# Reading a nanobody interface with a helix-turn-helix protein

The target, a DNA-binding helix-turn-helix domain protein from a viral metagenome: MRTVQNDRKIKLIEKRLKRIEEMIDLLPTVTSFDLKQLELIDKKILNVLHVKGTDGATTTEIADNLGYEDPEGSGRVTVYRRLKRIERVTSRAKGLPFVITESRRWFLNFDDYDFRIKDDVLEKIE

The starting binder, a nanobody: QVQLVESGGGSVQAGGSLRLSCAASGTLSSFTLIGWFRQAPGKEREGVAALNTVTDRTYYADSVKGRFTVSLDNAKNTVYLQMNSLKPEDTALYYCAAVHVVPRDPLDAKGYKYWGQGTQVTVSA

This is the structural model for those sequences.
Amino acid sequence: MRTVQNDRKIKLIEKRLKRIEEMIDLLPTVTSFDLKQLELIDKKILNVLHVKGTDGATTTEIADNLGYEDPEGSGRVTVYRRLKRIERVTSRAKGLPFVITESRRWFLNFDDYDFRIKDDVLEKIE
Amino acid sequence: QVQLVESGGGSVQAGGSLRLSCAASGTLSSFTLIGWFRQAPGKEREGVAALNTVTDRTYYADSVKGRFTVSLDNAKNTVYLQMNSLKPEDTALYYCAAVHVVPRDPLDAKGYKYWGQGTQVTVSA
Repeated sequence: MRTVQNDRKIKLIEKRLKRIEEMIDLLPTVTSFDLKQLELIDKKILNVLHVKGTDGATTTEIADNLGYEDPEGSGRVTVYRRLKRIERVTSRAKGLPFVITESRRWFLNFDDYDFRIKDDVLEKIE
Repeated sequence: QVQLVESGGGSVQAGGSLRLSCAASGTLSSFTLIGWFRQAPGKEREGVAALNTVTDRTYYADSVKGRFTVSLDNAKNTVYLQMNSLKPEDTALYYCAAVHVVPRDPLDAKGYKYWGQGTQVTVSA
């Protein structure tokens, strides 16, 4: 019982230290940086991934869902470049990207964020 | 809870023009597809026009091509339907609708998630 409480305190302290170390490398707070750095097309891609939920989507599927005429060609390439930018930009602020990829599928990072939709605008919960 | 509100409906004689407006509580350009639909009494709701905000493509029902124009004004956060050369068969309740994921048919009402309450257009002979 007492040992379990000490282990939880240590894990909390370690999490806070890791967060502080990440903040030292990034000057603006995650909330202000993330929202200001996203362009409208980025938000539309995030909205598609939000609709897909835990199923995620390939770049071709996202391009098709956005109505690109060539979702298997130039549409897919455009979406991929935007996803890589979103990943890079949101990782710099906090080291916790809004999007993750696994097995050629892209997902919202639901493990680290609660992606709230208000008036069809994504909001990050701090 | 996005709210869409149509306005600009009214009565007009055949050959006349009207411009419908649709405003939203949120940013309209955040939707990928924005469409206009209409429903006459005793008929099913049908797609009239749509605009894809990613590609800037527009779509029109054959019955309105050349007469109706859909456009988006981002500065005013408003989508318009300009209706020219109106005919009595254009008489209907007109709805604005929007969706994030483009359906196979951009004029299929079943593919849209967000709807306004509608504005009445009446065209007299």

Residues are numbered sequentially along each chain, without antibody conventions. The site on the target includes a helical stretch from Leu40 to Val51, a helix end and loop from Asp64 to Glu69, and the loop around Asp120. The nanobody reaches it with all three CDR loops.

Structures and outcomes alike are computed, with each effect judged from a predicted interface and none measured. Each trial mutates the incumbent, the best nanobody so far, and is compared with it.

## Thr32→Pro

The sequence containing Thr32→Pro is predicted to bind more tightly and becomes the incumbent. Both side chains lie against the target's Leu66, so the contacts do not explain the gain. Proline restricts the backbone and may steady CDR1.

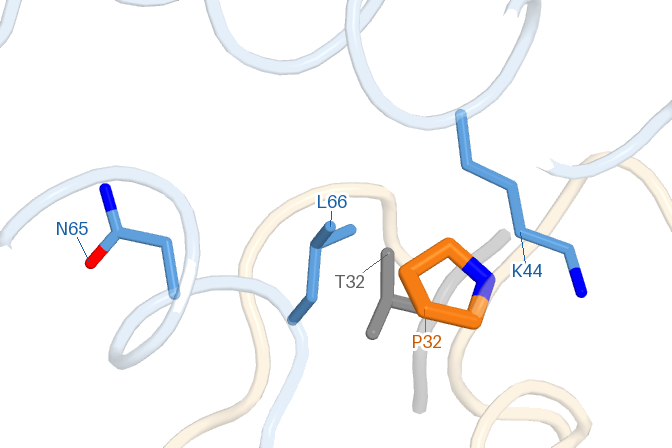
Thr32→Pro beside the target's Lys44, Asn65 and Leu66, with the old side chain gray, the new one orange and target residues blue. The close-ups each come from a single predicted structure, whose polar contacts are dashed; a bond that most other predictions lack is treated as absent in the text.

## Ser30→Leu

As for Ser30→Leu, the nanobody ends up binding better in the model, and this mutation is carried forward too. The CDR1 serine hydrogen-bonds to the target's Glu123, whereas leucine nestles against the target's Leu40, Lys43 and Val121. Covering these nonpolar surfaces, which include the lysine's hydrocarbon stem, plausibly outweighs the lost bond.

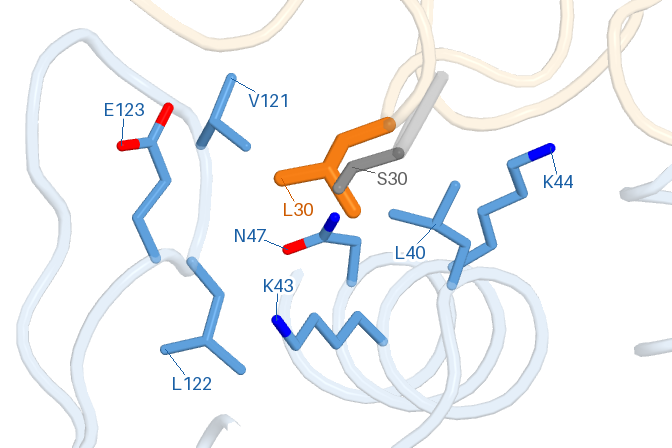
Ser30→Leu with the target's Leu40, Lys43, Val121 and Glu123.

## Thr55→Ile

Checked in silico, Thr55→Ile looks like a wash, so the incumbent stays. The CDR2 threonine only grazes the target's Gly67 and Tyr68, while isoleucine rests on Tyr68. A hydrogen bond also appears between the nanobody's Tyr114 and the target's Asp120, but the added contacts bring no net gain.

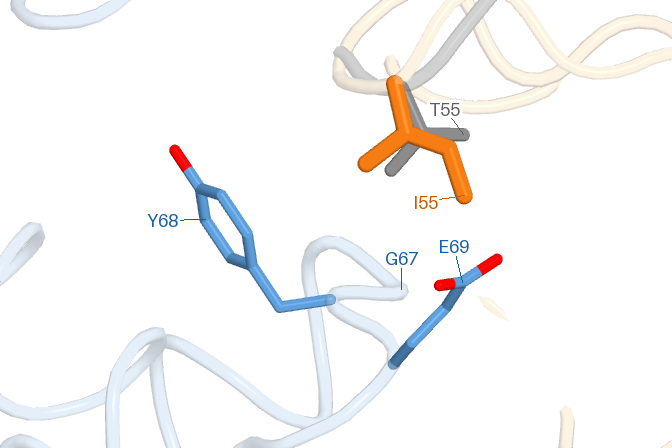
Thr55→Ile near the target's Gly67, Tyr68 and Glu69.

## Arg104→Lys

With Arg104→Lys, binding is expected to stay level, and arginine remains. The swap preserves a positive charge in CDR3, and neither side chain makes lasting contact with the target.

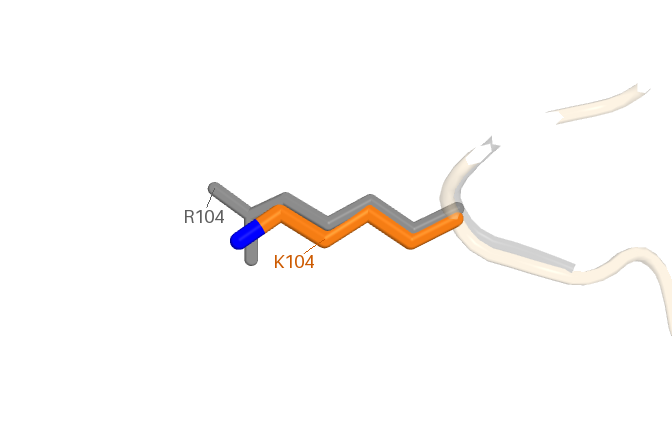
Arg104→Lys, with no target residue near enough to draw.

## Val54→His

In the predictions, Val54→His appears to compromise binding severely and is dropped. This CDR2 valine fits among the target's Ile41, Lys44, Leu66 and Tyr68. Histidine keeps Ile41 and Tyr68, even hydrogen-bonding to the latter, but loses the other two.

The nanobody also loses Thr53's backbone hydrogen bond to the target's Lys44 and Arg57's salt bridge to the target's Glu69. A larger, polar ring probably fits this greasy niche poorly and displaces the loop.

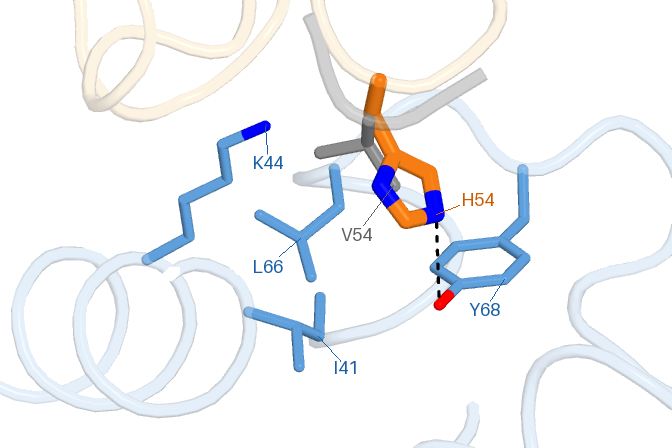
Val54→His among the target's Ile41, Lys44, Leu66 and Tyr68.

## Lys110→Asn

The Lys110→Asn change does not alter predicted affinity and is not kept. It removes a charge from CDR3, but neither residue engages the target consistently.

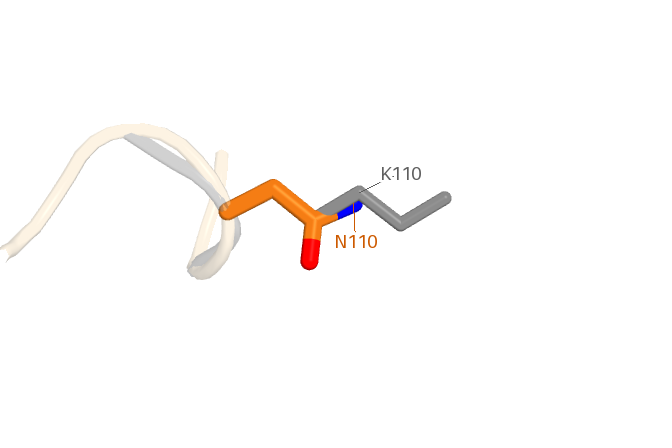
Lys110→Asn, with no target residue in drawing range.

## Ile34→Leu

The sequence containing Ile34→Leu is modelled to bind with unchanged tightness, so isoleucine stays. Neither isomer has a stable target contact from this CDR1 position. The bond from the nanobody's Tyr114 to the target's Asp120 reappears, again without benefit.

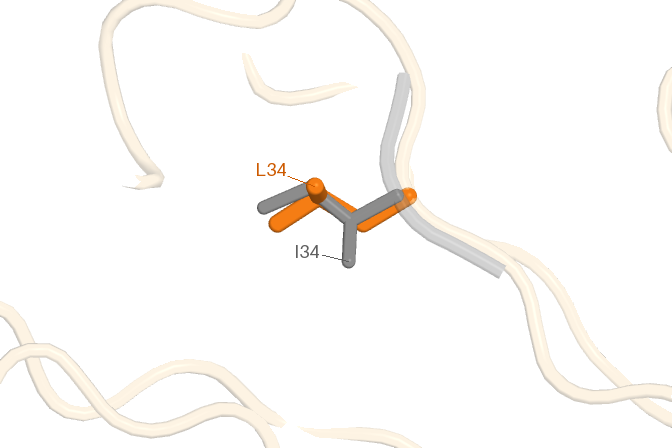
Ile34→Leu, with no target residue close enough to show.

## Arg57→Lys

As for Arg57→Lys, predicted binding is about as good as before, and the incumbent stands. Either CDR2 side chain forms a salt bridge with the target's Glu69, suggesting that the two positive groups are interchangeable here. The nanobody's Tyr114 again bonds to the target's Asp120.

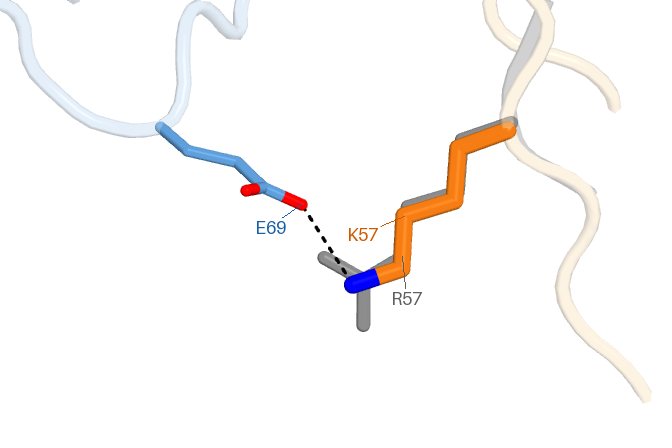
Arg57→Lys opposite the target's Glu69.

## Asn52→Leu

Checked in silico, Asn52→Leu looks like a downgrade and is discarded. The CDR2 asparagine hydrogen-bonds to the backbone of the target's Leu66. Leucine has no polar group for that job and leans on the target's Gly67 instead. The nanobody's Thr53 also loses its backbone bond to the target's Lys44, which suggests the loop has shifted.

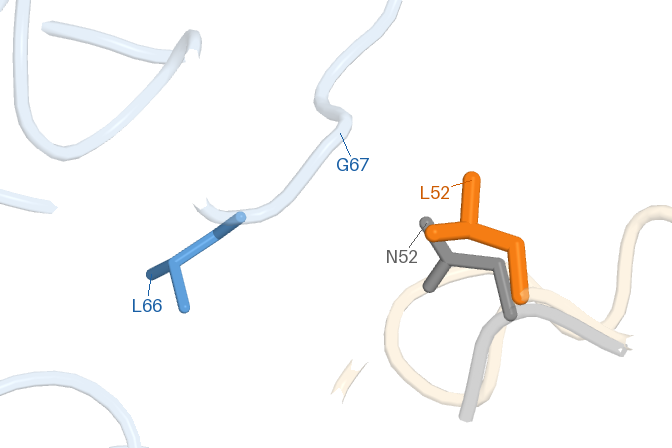
Asn52→Leu beside the target's Leu66 and Gly67.

## Tyr114→Phe

With Tyr114→Phe, binding is expected to hold level, and tyrosine remains. In the incumbent this CDR3 residue only brushes the target's Asp120, and without its hydroxyl it has no persistent contact. The hydrogen bond seen in some other variants therefore seems dispensable.

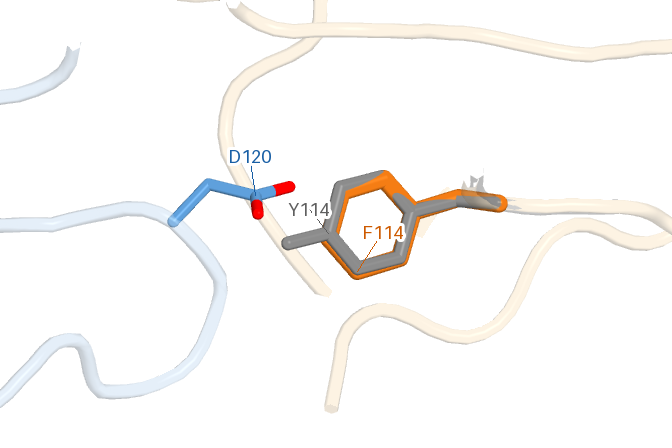
Tyr114→Phe near the target's Asp120.

## Ser29→Trp

In the predictions, Ser29→Trp appears to weaken binding greatly and is set aside. This CDR1 position keeps its backbone hydrogen bond to the target's Lys44, and tryptophan adds contact with the target's Leu40. The nanobody's Tyr114 also bonds to the target's Asp120. These contacts do not explain the loss, though the large ring may be hard to accommodate.

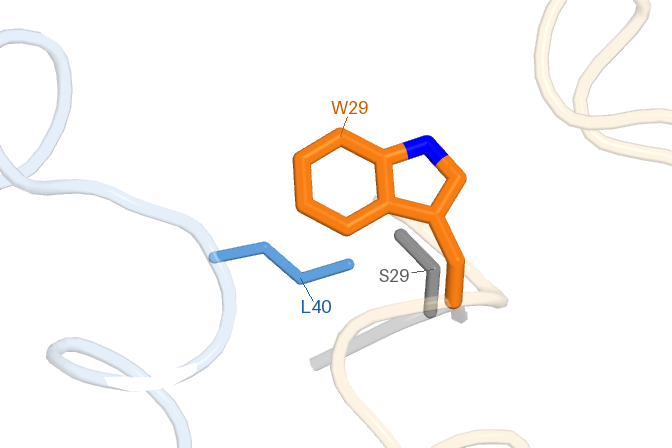
Ser29→Trp beside the target's Leu40.

## Gly26→Pro

The Gly26→Pro change decreases predicted affinity, so glycine stays. Glycine, at the start of CDR1, lies at the fringe of the target's Asp119, while proline meets the target's Val121. Proline's ring may impose an unfavorable backbone shape that costs more than this contact returns.

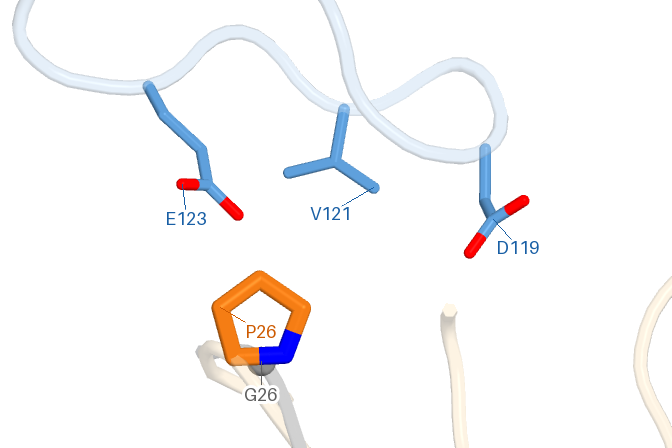
Gly26→Pro near the target's Asp119, Val121 and Glu123.

## Pro32→Thr

The sequence containing Pro32→Thr is predicted to bind about as tightly as the incumbent, which keeps its proline. Proline now touches the target's Lys44 and Leu66, while the restored threonine touches only Leu66, and the nanobody's Tyr114 bonds to the target's Asp120. With Leu30 present in the nanobody, proline's earlier advantage is no longer evident. A mutation's value can depend on its background.

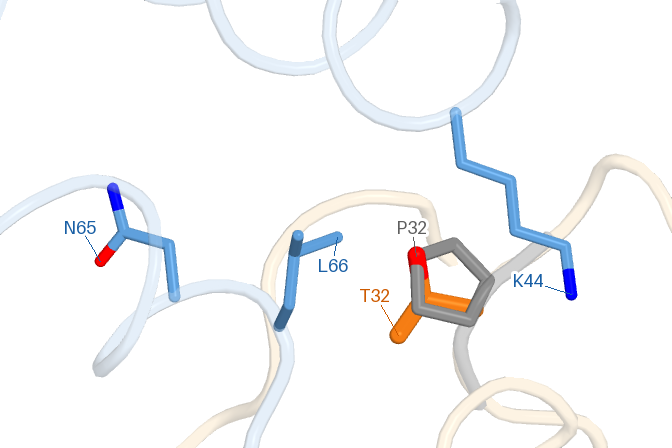
Pro32→Thr beside the target's Lys44, Asn65 and Leu66.

## Phe31→Ile

As for Phe31→Ile, the nanobody ends up binding far worse in the model, and phenylalanine is retained. Although it meets the target's Asp120 in the starting design, it has no steady target contact in the incumbent, and neither does isoleucine. Direct contacts thus offer no explanation. The aromatic ring may support the shape of CDR1.

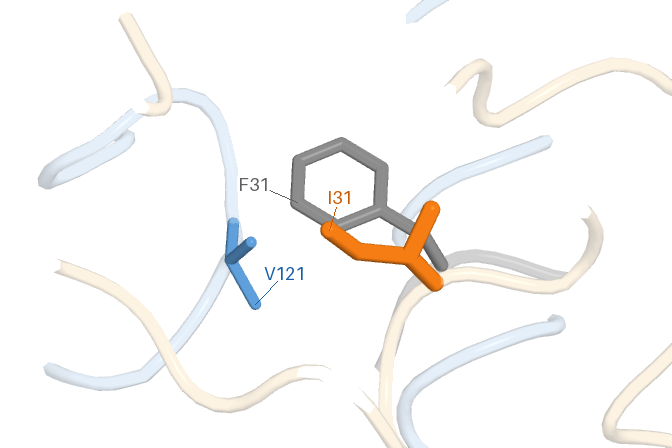
Phe31→Ile near the target's Val121.

## Ser29→Leu

Checked in silico, Ser29→Leu looks like an even trade, and serine stays. Leucine gains contact with the target's Leu40, while the backbone bond to the target's Lys44 disappears. Tryptophan keeps that bond yet fares much worse, so bulk or shape seems the likelier limit here.

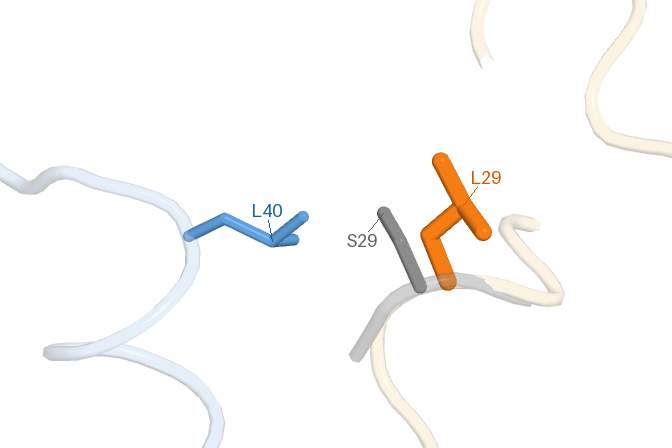
Ser29→Leu beside the target's Leu40, with the old binder laid onto the new pose.

## Gly26→Ser

With Gly26→Ser, binding is expected to stay level, leaving the incumbent in place. A glancing contact with the target's Asp119 gives way to an equally faint one with its Glu123. Since serine is tolerated, proline's penalty probably comes from its constraining ring.

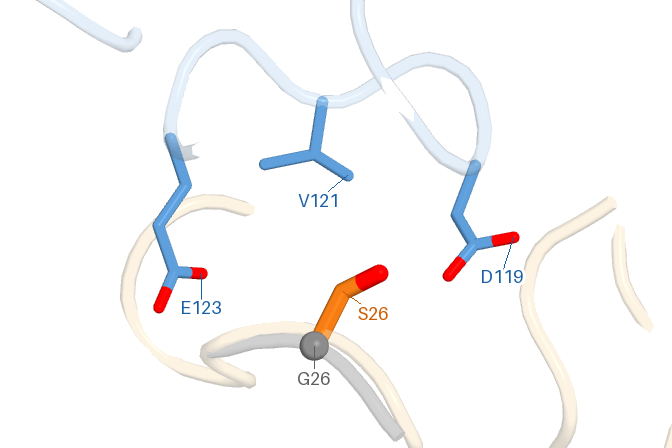
Gly26→Ser near the target's Asp119, Val121 and Glu123.

## Asn52→His

In the predictions, Asn52→His appears to compromise binding and is not adopted. Histidine preserves the hydrogen bond to the backbone of the target's Leu66 and also presses on its Gly67. The nanobody's Val54 loses contact with Leu66, while its Tyr114 gains the bond to the target's Asp120.

Both leucine and histidine reach Gly67 and disturb a neighboring CDR2 contact. This position therefore seems to need asparagine's compact shape, and a hydrogen bond alone is not enough.

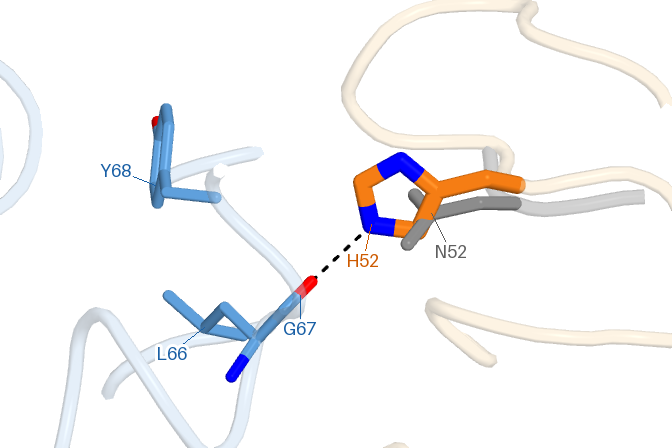
Asn52→His beside the target's Leu66, Gly67 and Tyr68.

## The final design

The best design overall carries Thr32→Pro + Ser30→Leu: QVQLVESGGGSVQAGGSLRLSCAASGTLSLFPLIGWFRQAPGKEREGVAALNTVTDRTYYADSVKGRFTVSLDNAKNTVYLQMNSLKPEDTALYYCAAVHVVPRDPLDAKGYKYWGQGTQVTVSA

It is predicted to bind far better than the starting nanobody, although its modelled interface is only moderately confident.

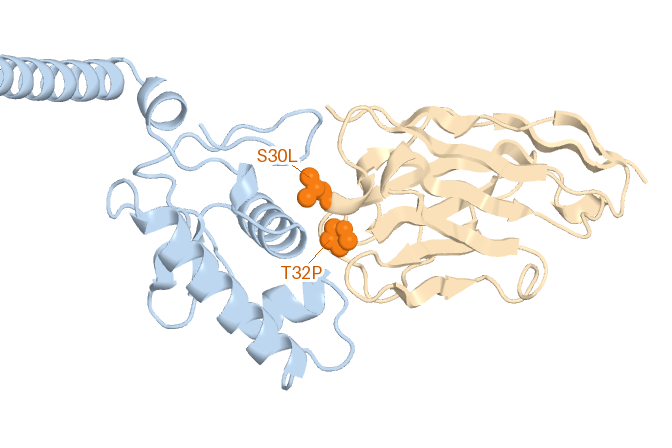
The final complex, with the target pale blue, the binder pale orange and the side chains changed by Thr32→Pro + Ser30→Leu as orange spheres.

## What this target wants

The predictions favor well-fitted nonpolar side chains at two patches. The nanobody's Leu30 covers the target's Leu40, Lys43 and Val121, and its small Val54 sits among the target's Ile41, Lys44, Leu66 and Tyr68. At binder position 32, proline or threonine serves once Leu30 is present.

Polar contacts surround these patches. The predictions favor asparagine at binder position 52, facing the backbone of the target's Leu66, and accept arginine or lysine at 57, opposite the target's Glu69. The nanobody's Ser29 and Thr53 hydrogen-bond to the target's Lys44. In CDR3, His100, Val101 and Val102 lie against the target's Asn47, Val51 and Asn65 to Gly67, with a backbone bond from Val102 to Asn65, though these binder positions go untested.

In the binder, the predictions favor keeping Phe31 and avoiding histidine at 54, leucine or histidine at 52, tryptophan at 29 and proline at 26. The swaps tried at 34, 55, 104, 110 and 114 make little difference. An added contact is not enough by itself, and the models favor side chains that fit while leaving neighboring contacts intact.